Substitutions in a minibinder against an NgoFVII-type restriction endonuclease domain

The surface covered by the starting binder was a largely nonpolar stretch near the C-terminus of the target, a bacterial type II restriction endonuclease NgoFVII N-terminal domain-containing protein. Along this helix, small alanines alternated with bulkier methionine, leucine, valine and phenylalanine side chains. All structures here were predicted, and every change in binding came from a computational model's assessment of those interfaces, not from experiment.

Target sequence: MGAGFDSQAMARIERFLADHPAGHLHVVTGFASMAGLAWLARKAAKRPVTVVIGDLRTGMDNFEARDAAEAAEFISRPDVRILNWYRTDKNKKGAAIAHSKVFAVEGPEGRPIAVLAGSANLTMTGLSANMETMVEAVQEDREAAFKQVVWLERQGWDATERVMEKARPKEKEAAGAGCMPALVSAAFAVARFALLGQHTPKANL

Starting binder, 80 residues: SRIELIKNGFRLFWGLMRPVLFALDPDSPSAQEQDRRAKEAMKLMDSGKLSEEETKAVFIDFLKNLFKDYPELYEEFLKQ

Here is the predicted structure of the unmutated complex.
């Protein structure tokens, strides 16, 4: 058994999961894709799974229908939770997301029995295309890593319906989504009229 | 009056923008916070205690904060 660099994150994660086939699987990722979730569904099989995704806005728009169907079925399971973590710091110190890339297996008594961490997001690019590093935590680091995972899960909010909505076919619903730029444009036109008035020179915010 | 124009403009602006923010993420804490701030801004503008310039400043400060949380909306704003 060895820790170190692995240029193919998918194979490394698959070996990790095979070495630890039972117990609640916890995943933290910055980005996810429908293909990544479908892959996870196949590799996690029937175990309980919790996934924290940092940013739902990217990575979920380009997918095959089969992947979206598998992802939707996976996240509809009562033992699967999909969460989103987005910082709500009222002091405006900047936006933050959960950006860790962690796979943790929870064993008996709620204790972490294995933790794999690295650079690979739950996307096909992170799993198979990029050169990525994934390293298994040594014993003394497992508890600290798992505390961070649990903290993110407690702070995250349920994203199941949002991911389900992103997985829906886009044919007829593209017309509804197509009005969002028009609404934004109209809102800003209203703001400009209200703030500039008829006698105000053109102004920038 | 100009104060009423600004106040009614803010109400209409938020009526158009609010659905956009919640369509992105219906459970977004950032969208919920902006909604709370919009209600506070409306309360200030309705107080009868603000000058025209102070009323404008409330609207402008709301927009600046919104763009910090939603930089993609600032990009759309600049396209006009």
């Amino acid at each position: 058994m060895g820790a170190g660099f692995d240029s193919q994150a998918m194979a490394r994660i698959e070996r990790f999961l095979a070495d630890h086939p039972a117990g609640h699987l916890h995943v933290v990722t910055g980005f996810a894709s429908m293909a990544g979730l479908a892959w996870l569904a196949r590799k996690a099989a029937k175990r309980p799974v919790t996934v924290v995704i940092g940013d739902l806005r990217t990575g979920m728009d380009n997918f095959e229908a089969r992947d979206a169907a598998e992802a939707a079925e996976f996240i509809s399971r009562p033992d699967v939770r999909i969460l989103n973590w987005y910082r709500t710091d009222k002091n405006k110190k900047g936006a933050a997301i959960a950006h860790s890339k962690v796979f943790a297996v929870e064993g008996p008594e709620g204790r972490p029995i294995a933790v794999l961490a690295g650079s690979a997001n739950l996307t096909m690019t992170g799993l198979s295309a990029n050169m990525e590093t994934m390293v298994e935590a040594v014993q003394e680091d497992r508890e600290a890593a798992f505390k961070q995972v649990v903290w993110l899960e407690r702070q995250g909010w349920d994203a199941t319906e949002r991911v389900m909505e992103k997985a829906r076919p886009k044919e007829k619903e593209a017309a509804g989504a197509g009005c969002m730029p028009a609404l934004v444009s109209a809102a800003f036109a209203v703001a400009r009229f209200a703030l500039l008035g008829q006698h105000t020179p053109k102004a920038n915010l | 009056s100009r104060i009423e124009l600004i106040k009614n403009g803010f109400r209409l602006f938020w009526g158009l923008m609010r659905p956009v923010l919640f369509a992105l993420d219906p459970d977004s804490p950032s969208a919920q916070e902006q909604d709370r701030r919009a209600k506070e801004a409306m309360k200030l503008m309705d107080s009868g205690k603000l000058s025209e310039e102070e009323t404008k400043a409330v609207f402008i400060d709301f927009l600046k904060n919104l763009f910090k949380d939603y930089p993609e909306l600032y990009e759309e704003f600049l396209k006009q």

In the starting model, the binder's first helix laid Leu12, Phe13, Leu16, Met17, Val20 and Ala23 along the target between Met180 and Ala191. Its third helix reached target Phe188, Ala191 and Leu195, while its fourth helix and tail met Val184, Ser185, Phe188 and Arg192. This sequence was the first working design. All substitutions below were made in the binder.

Candidate 1. Arg2Pro with Ala23Asp left predicted affinity about the same. Position 2, at the start of the first helix, had no stable target contact as either residue. Aspartate at 23 touched target Met180 as alanine had, although the binder shifted its pose. Tolerance of a charge there suggested a partly exposed position. The working design was unchanged.

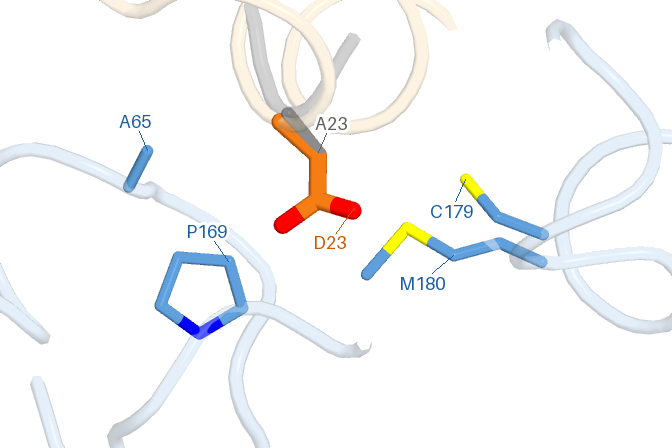
Ala23Asp near target Pro169, Cys179 and Met180, with the old side chain in gray, the new one in orange and target residues in blue. In every panel, a dashed line is a polar contact in that particular model; a bond that most other predictions lack is treated as absent in the text.

Candidate 2. Asp25Gly and Glu33Arg together scored level with the working design. Position 25 lay in a loop and position 33 in the second helix, and neither engaged the target before or after. The pose moved, but removing two negative charges and adding a positive one away from the interface brought no evident benefit. Neither was kept.

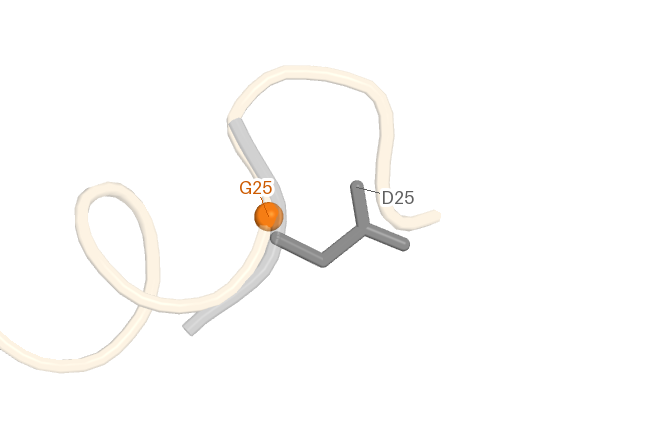
Asp25Gly, with no target residue close enough to be drawn.

Candidate 3. Leu63Tyr plus Leu73Tyr was predicted to destabilize the complex. Leu63, in the third helix, had grazed target Leu195, and Leu73, in the fourth, had rested on target Val184. The variant could not be placed reliably, so its contacts were unknown. Two larger side chains with polar hydroxyls may have fitted these nonpolar surroundings poorly, but their effects could not be separated. Both leucines stayed.

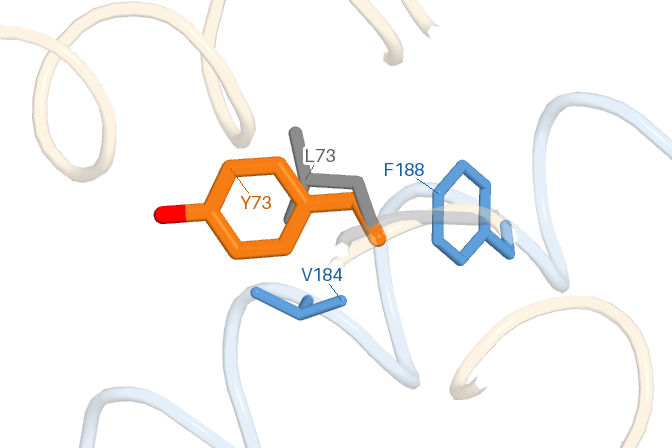
Leu73Tyr beside target Val184 and Phe188, with the variant laid onto the earlier pose.

Candidate 4. With Leu16Phe and Asp27Asn, predicted affinity was much higher. Leu16, in the first helix, had touched target Ala186 and Ala187. Phenylalanine kept both and added Ala72, Ala167, Arg168, Pro169 and Val190, a pocket whose many small side chains plausibly left room for a ring. In the shifted pose, binder Asn8 also hydrogen-bonded to target Glu161, and binder Leu12 met target Met164. Loop position 27 made no lasting contact as either residue, so Phe16 was the likelier cause, though it was not tested alone. This candidate became the working design.

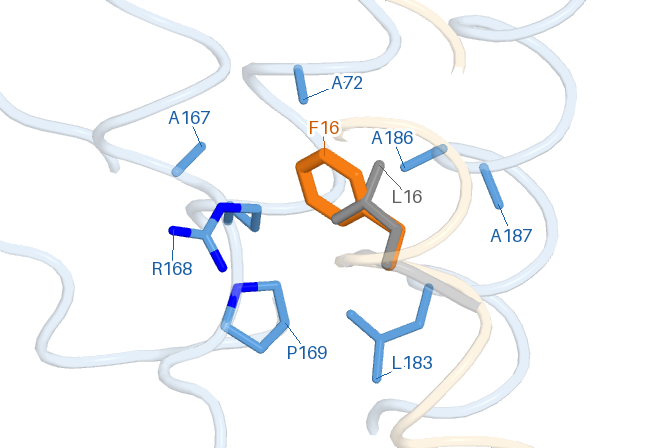
Leu16Phe among target Ala72, Ala167, Arg168, Pro169, Leu183, Ala186 and Ala187.

Candidate 5. Leu12Lys and Gln80Ile scored far below the working design. Leu12 had lain against target Met164 and Glu165, while the terminal Gln80 had hydrogen-bonded to target Ser185 and touched Phe188. No trustworthy pose emerged for the variant. Lysine might have paired with Glu165, but it also put a charge beside methionine, and isoleucine could not supply a side-chain hydrogen bond. Either could have been costly, and both were dropped.

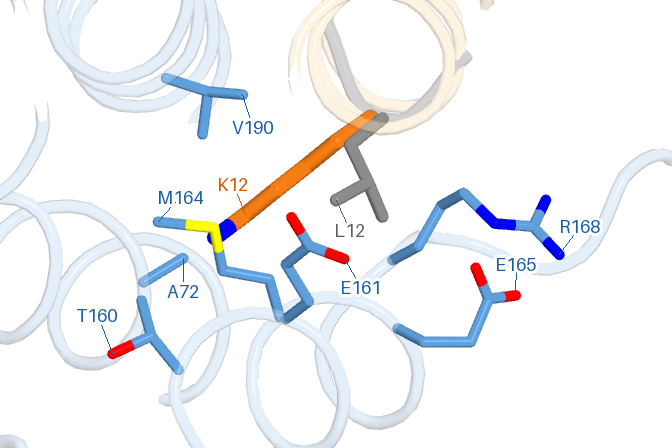
Leu12Lys near target Glu161, Met164, Glu165, Arg168 and Val190, with the variant laid onto the earlier pose.

Candidate 6. Phe16Tyr combined with Ala23Arg lowered predicted affinity sharply. Tyrosine stayed in the pocket and hydrogen-bonded to the backbone of target Ala167, gaining contact with Ala69 and Leu183 but losing Arg168. Arginine at 23 kept target Met180 and traded Ala175 for Ala177. The bond between binder Asn8 and target Glu161 disappeared. Burying a hydroxyl may have cost more than its hydrogen bond repaid, although the arginine could also have contributed. The working design stood.

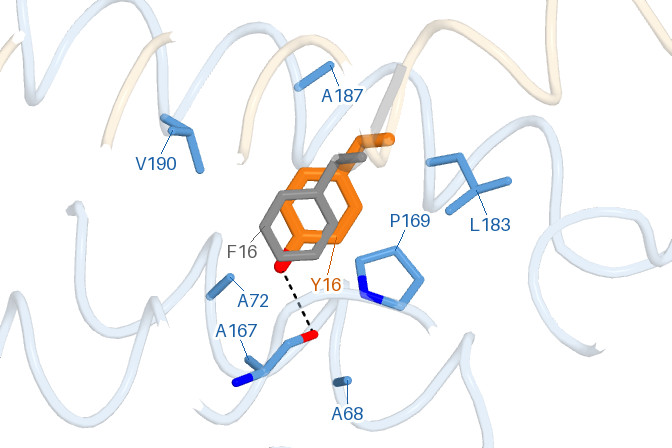
Phe16Tyr among target Ala72, Ala167, Pro169, Leu183, Ala187 and Val190.

Candidate 7. Ala23Val and Phe77Ile were predicted neither to stabilize nor to destabilize the complex appreciably. Valine held target Met180 but not Ala175. In the fourth helix, isoleucine kept the contact with target Phe188 and the backbone hydrogen bond to Arg192, while its packing moved from Arg192 to Ala191. Target Phe188 lost binder Phe13 and Met17 as neighbors and gained Leu73 and Glu76. The Asn8 bond was absent here too, suggesting that it mattered little. The pair was not retained.

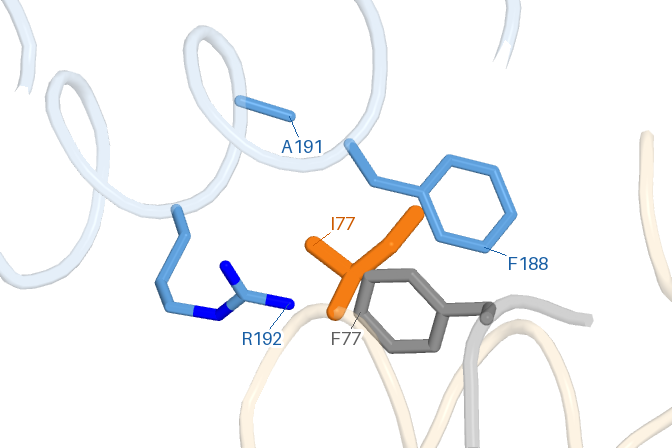
Phe77Ile beside target Phe188, Ala191 and Arg192.

Candidate 8. The pair Phe67Val and Leu73Phe scored above the working design. Valine at 67, in the third helix, gave up the contact with target Phe188, while phenylalanine at 73 spanned both Val184 and Phe188, where leucine had reached only Val184. Binder Met17 gained target Val184, Glu76 gained Phe188, and Gln80 gained Arg192. The Asn8 bond was lost, as were the contacts of binder Phe77 with Arg192. Better nonpolar coverage of Val184 and Phe188 appeared to outweigh those losses. Both substitutions entered the working design.

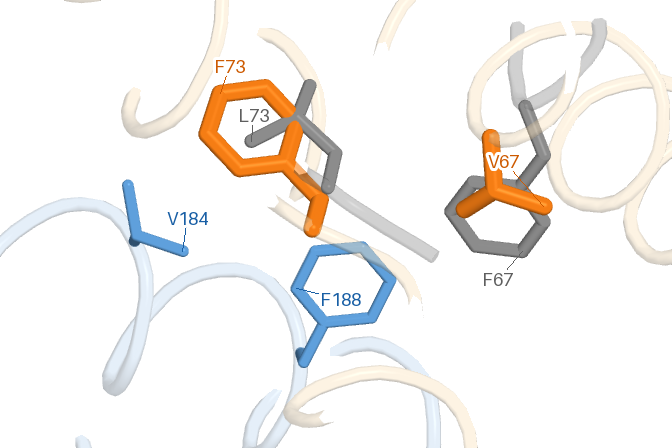
Leu73Phe and Phe67Val with target Val184 and Phe188.

Candidate 9. Val20Phe with Gln80Glu was predicted to destabilize the complex severely. The ring at 20 kept valine's contacts with target Met180, Leu183 and Val184 and added Cys179, but binder Leu24 came away from Met180. Glutamate at 80 retained target Arg192 and lost Phe188, and binder Glu76 formed a salt bridge with Arg192. The ring may have crowded a site that valine already filled, or the new charge may have suited the tail poorly. Neither was carried forward.

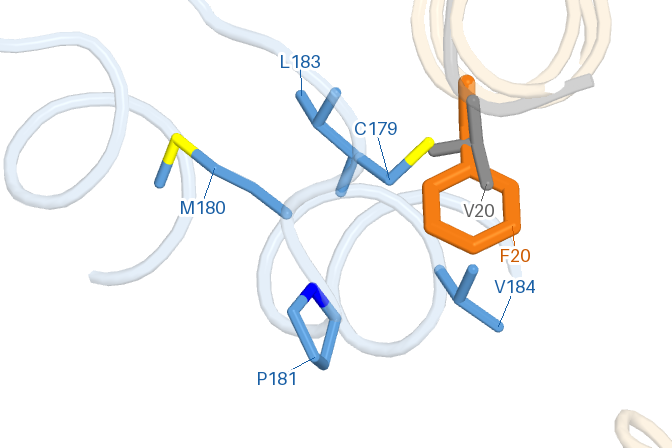
Val20Phe against target Cys179, Met180, Pro181, Leu183 and Val184.

Candidate 10. Predicted affinity hardly moved with Arg2Lys and Val67Phe. Lysine hydrogen-bonded to the backbone of target Ala194, which arginine had only brushed, and the restored Phe67 again touched target Phe188. Contacts along the first helix rearranged, and binder Arg11 lost its salt bridge with target Glu165. Since the ring at 67 returned without evident penalty, the gain in candidate 8 probably owed more to Phe73 than to Val67. The working design kept Arg2 and Val67.

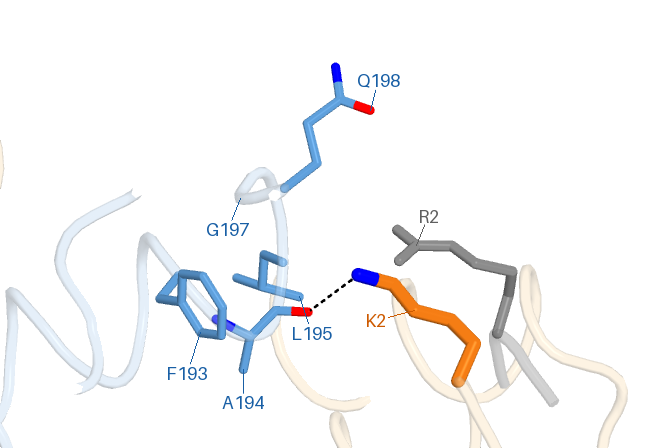
Arg2Lys near target Phe193, Ala194, Leu195, Gly197 and Gln198.

Candidate 11. Tyr70His and Tyr74Lys scored about even with the working design. Position 70, in a loop, and position 74, in the fourth helix, stayed clear of the target with either side chain. Binder Gln80 slipped off target Phe188 at no apparent cost. The tyrosines seemed dispensable for predicted binding but were left in place.

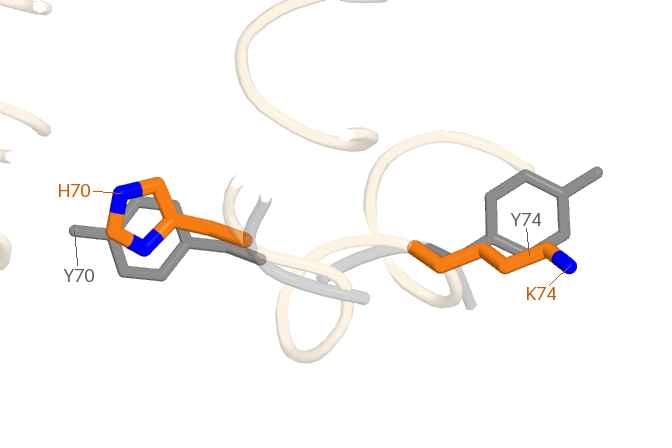
Tyr70His and Tyr74Lys, with no target residue within drawing range.

Candidate 12. Predicted affinity was far lower for Glu76Val with Lys79Leu, both in the fourth helix. Glu76 had lain across target Val184 and Phe188, whereas the shorter valine reached only Val184. Leucine lost the faint contact of Lys79 with target Arg192. The pose shifted, and binder Pro19 left target Pro169. Reach may have mattered at 76, and valine also favors helices less than glutamate, but the few lost contacts did not fully explain so large a drop. The pair was discarded.

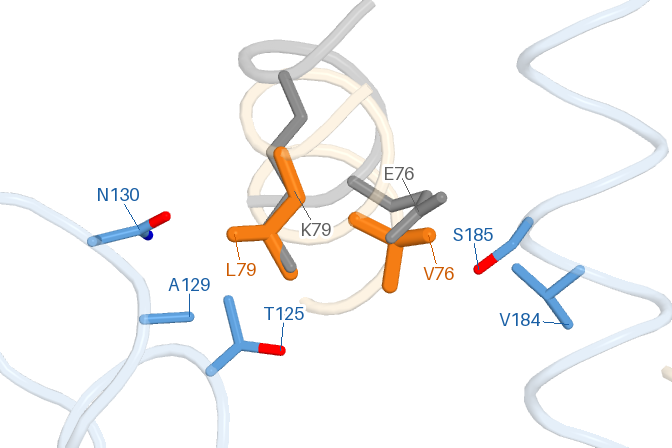
Glu76Val and Lys79Leu with target Thr125, Ala129, Asn130, Val184 and Ser185.

Candidate 13. Phe16Tyr, now paired with Leu24Lys, scored far below the working design. Tyrosine lost target Ala167, Arg168 and Val190 and gained Leu183, with no hydrogen bond to the target to offset its hydroxyl. Lysine gave up the nonpolar contact of Leu24 with target Met180, and binder Pro19 lost target Pro169. Both substitutions plausibly loosened the seating of the first helix, and neither was adopted.

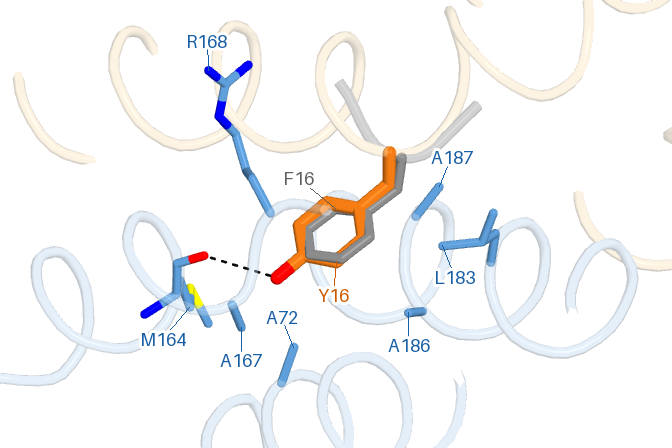
Phe16Tyr among target Ala72, Met164, Ala167, Arg168, Leu183, Ala186 and Ala187.

Candidate 14. Phe13Ile and Phe77His were predicted to destabilize the complex greatly. Phe13 had covered target Ala187, and Phe77 had by now only skimmed target Phe188. The variant's placement was too uncertain to yield contacts, and the old ones did little to explain the loss. These rings may also have supported the binder's own core, which a smaller branched residue or a polar ring could disturb. Both phenylalanines remained.

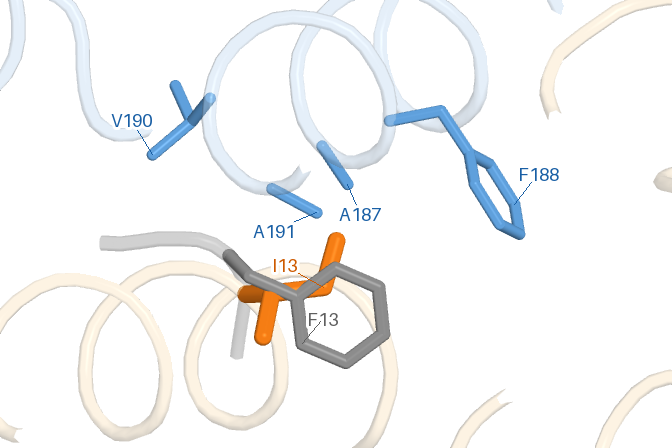
Phe13Ile near target Ala187, Phe188, Val190 and Ala191.

Candidate 15. Arg2Lys together with Phe16Tyr gave a much lower predicted affinity. Lysine made only glancing contact with target Gly197. Tyrosine kept most of the pocket contacts and hydrogen-bonded to the backbone of target Met164, but it lost Ala167, and binder Pro19 again left target Pro169. Lys2 had been tolerated in candidate 10, and all three candidates carrying Tyr16 fell steeply. The hydroxyl was therefore the likely liability, whether or not it found a partner. The working design was retained.

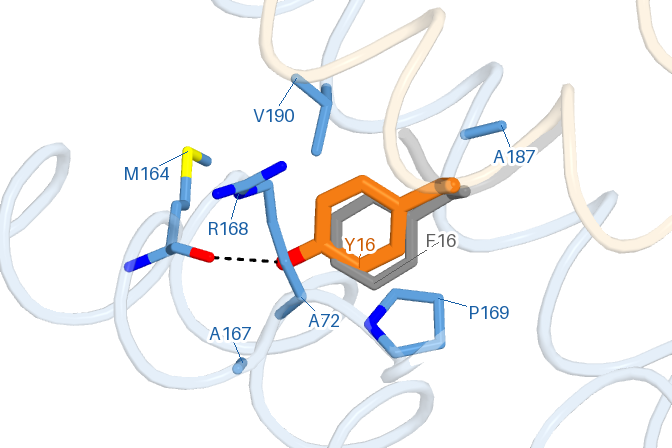
Phe16Tyr surrounded by target Ala72, Met164, Ala167, Arg168, Pro169, Ala187 and Val190.

The best design overall was candidate 8, carrying Leu16Phe, Asp27Asn, Phe67Val and Leu73Phe. It scored far above the starting binder, and its interface was predicted with confidence.

Final binder: SRIELIKNGFRLFWGFMRPVLFALDPNSPSAQEQDRRAKEAMKLMDSGKLSEEETKAVFIDFLKNLVKDYPEFYEEFLKQ

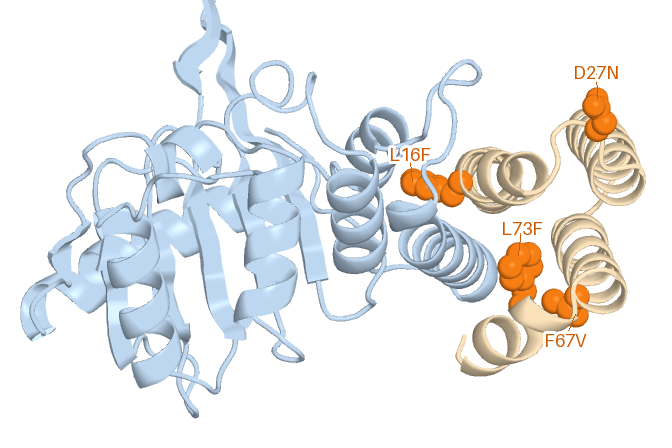
The whole final complex, with the target in pale blue, the binder in pale orange and side chains that differ from the start as orange spheres.

For this target, the predictions favored closely fitted nonpolar side chains. The clearest preference was phenylalanine at binder position 16, in the pocket between target Ala72, Ala167 to Pro169, Ala186, Ala187 and Val190. Next came phenylalanine at 73, across target Val184 and Phe188. Around them, the favored design kept Leu12 on target Met164, Phe13 and Met17 on Ala187, a compact Val20 and Leu24 on Met180, and a long Glu76 over Val184 and Phe188. Binder Lys56, Phe59 and Ile60 covered target Leu195 throughout the comparison of starting and final designs, but were never varied. Binder positions 2, 23, 25, 33, 67, 70 and 74 accepted some change without predicted gain.

The predictions argued most consistently against tyrosine at 16. With less certainty, because each came paired with another substitution, they disfavored lysine at 12 or 24, isoleucine at 13, a ring at 20, tyrosine at 63 or 73, valine at 76, histidine at 77, leucine at 79, and isoleucine or glutamate at 80. An added hydrogen bond or salt bridge was not enough by itself to raise predicted affinity.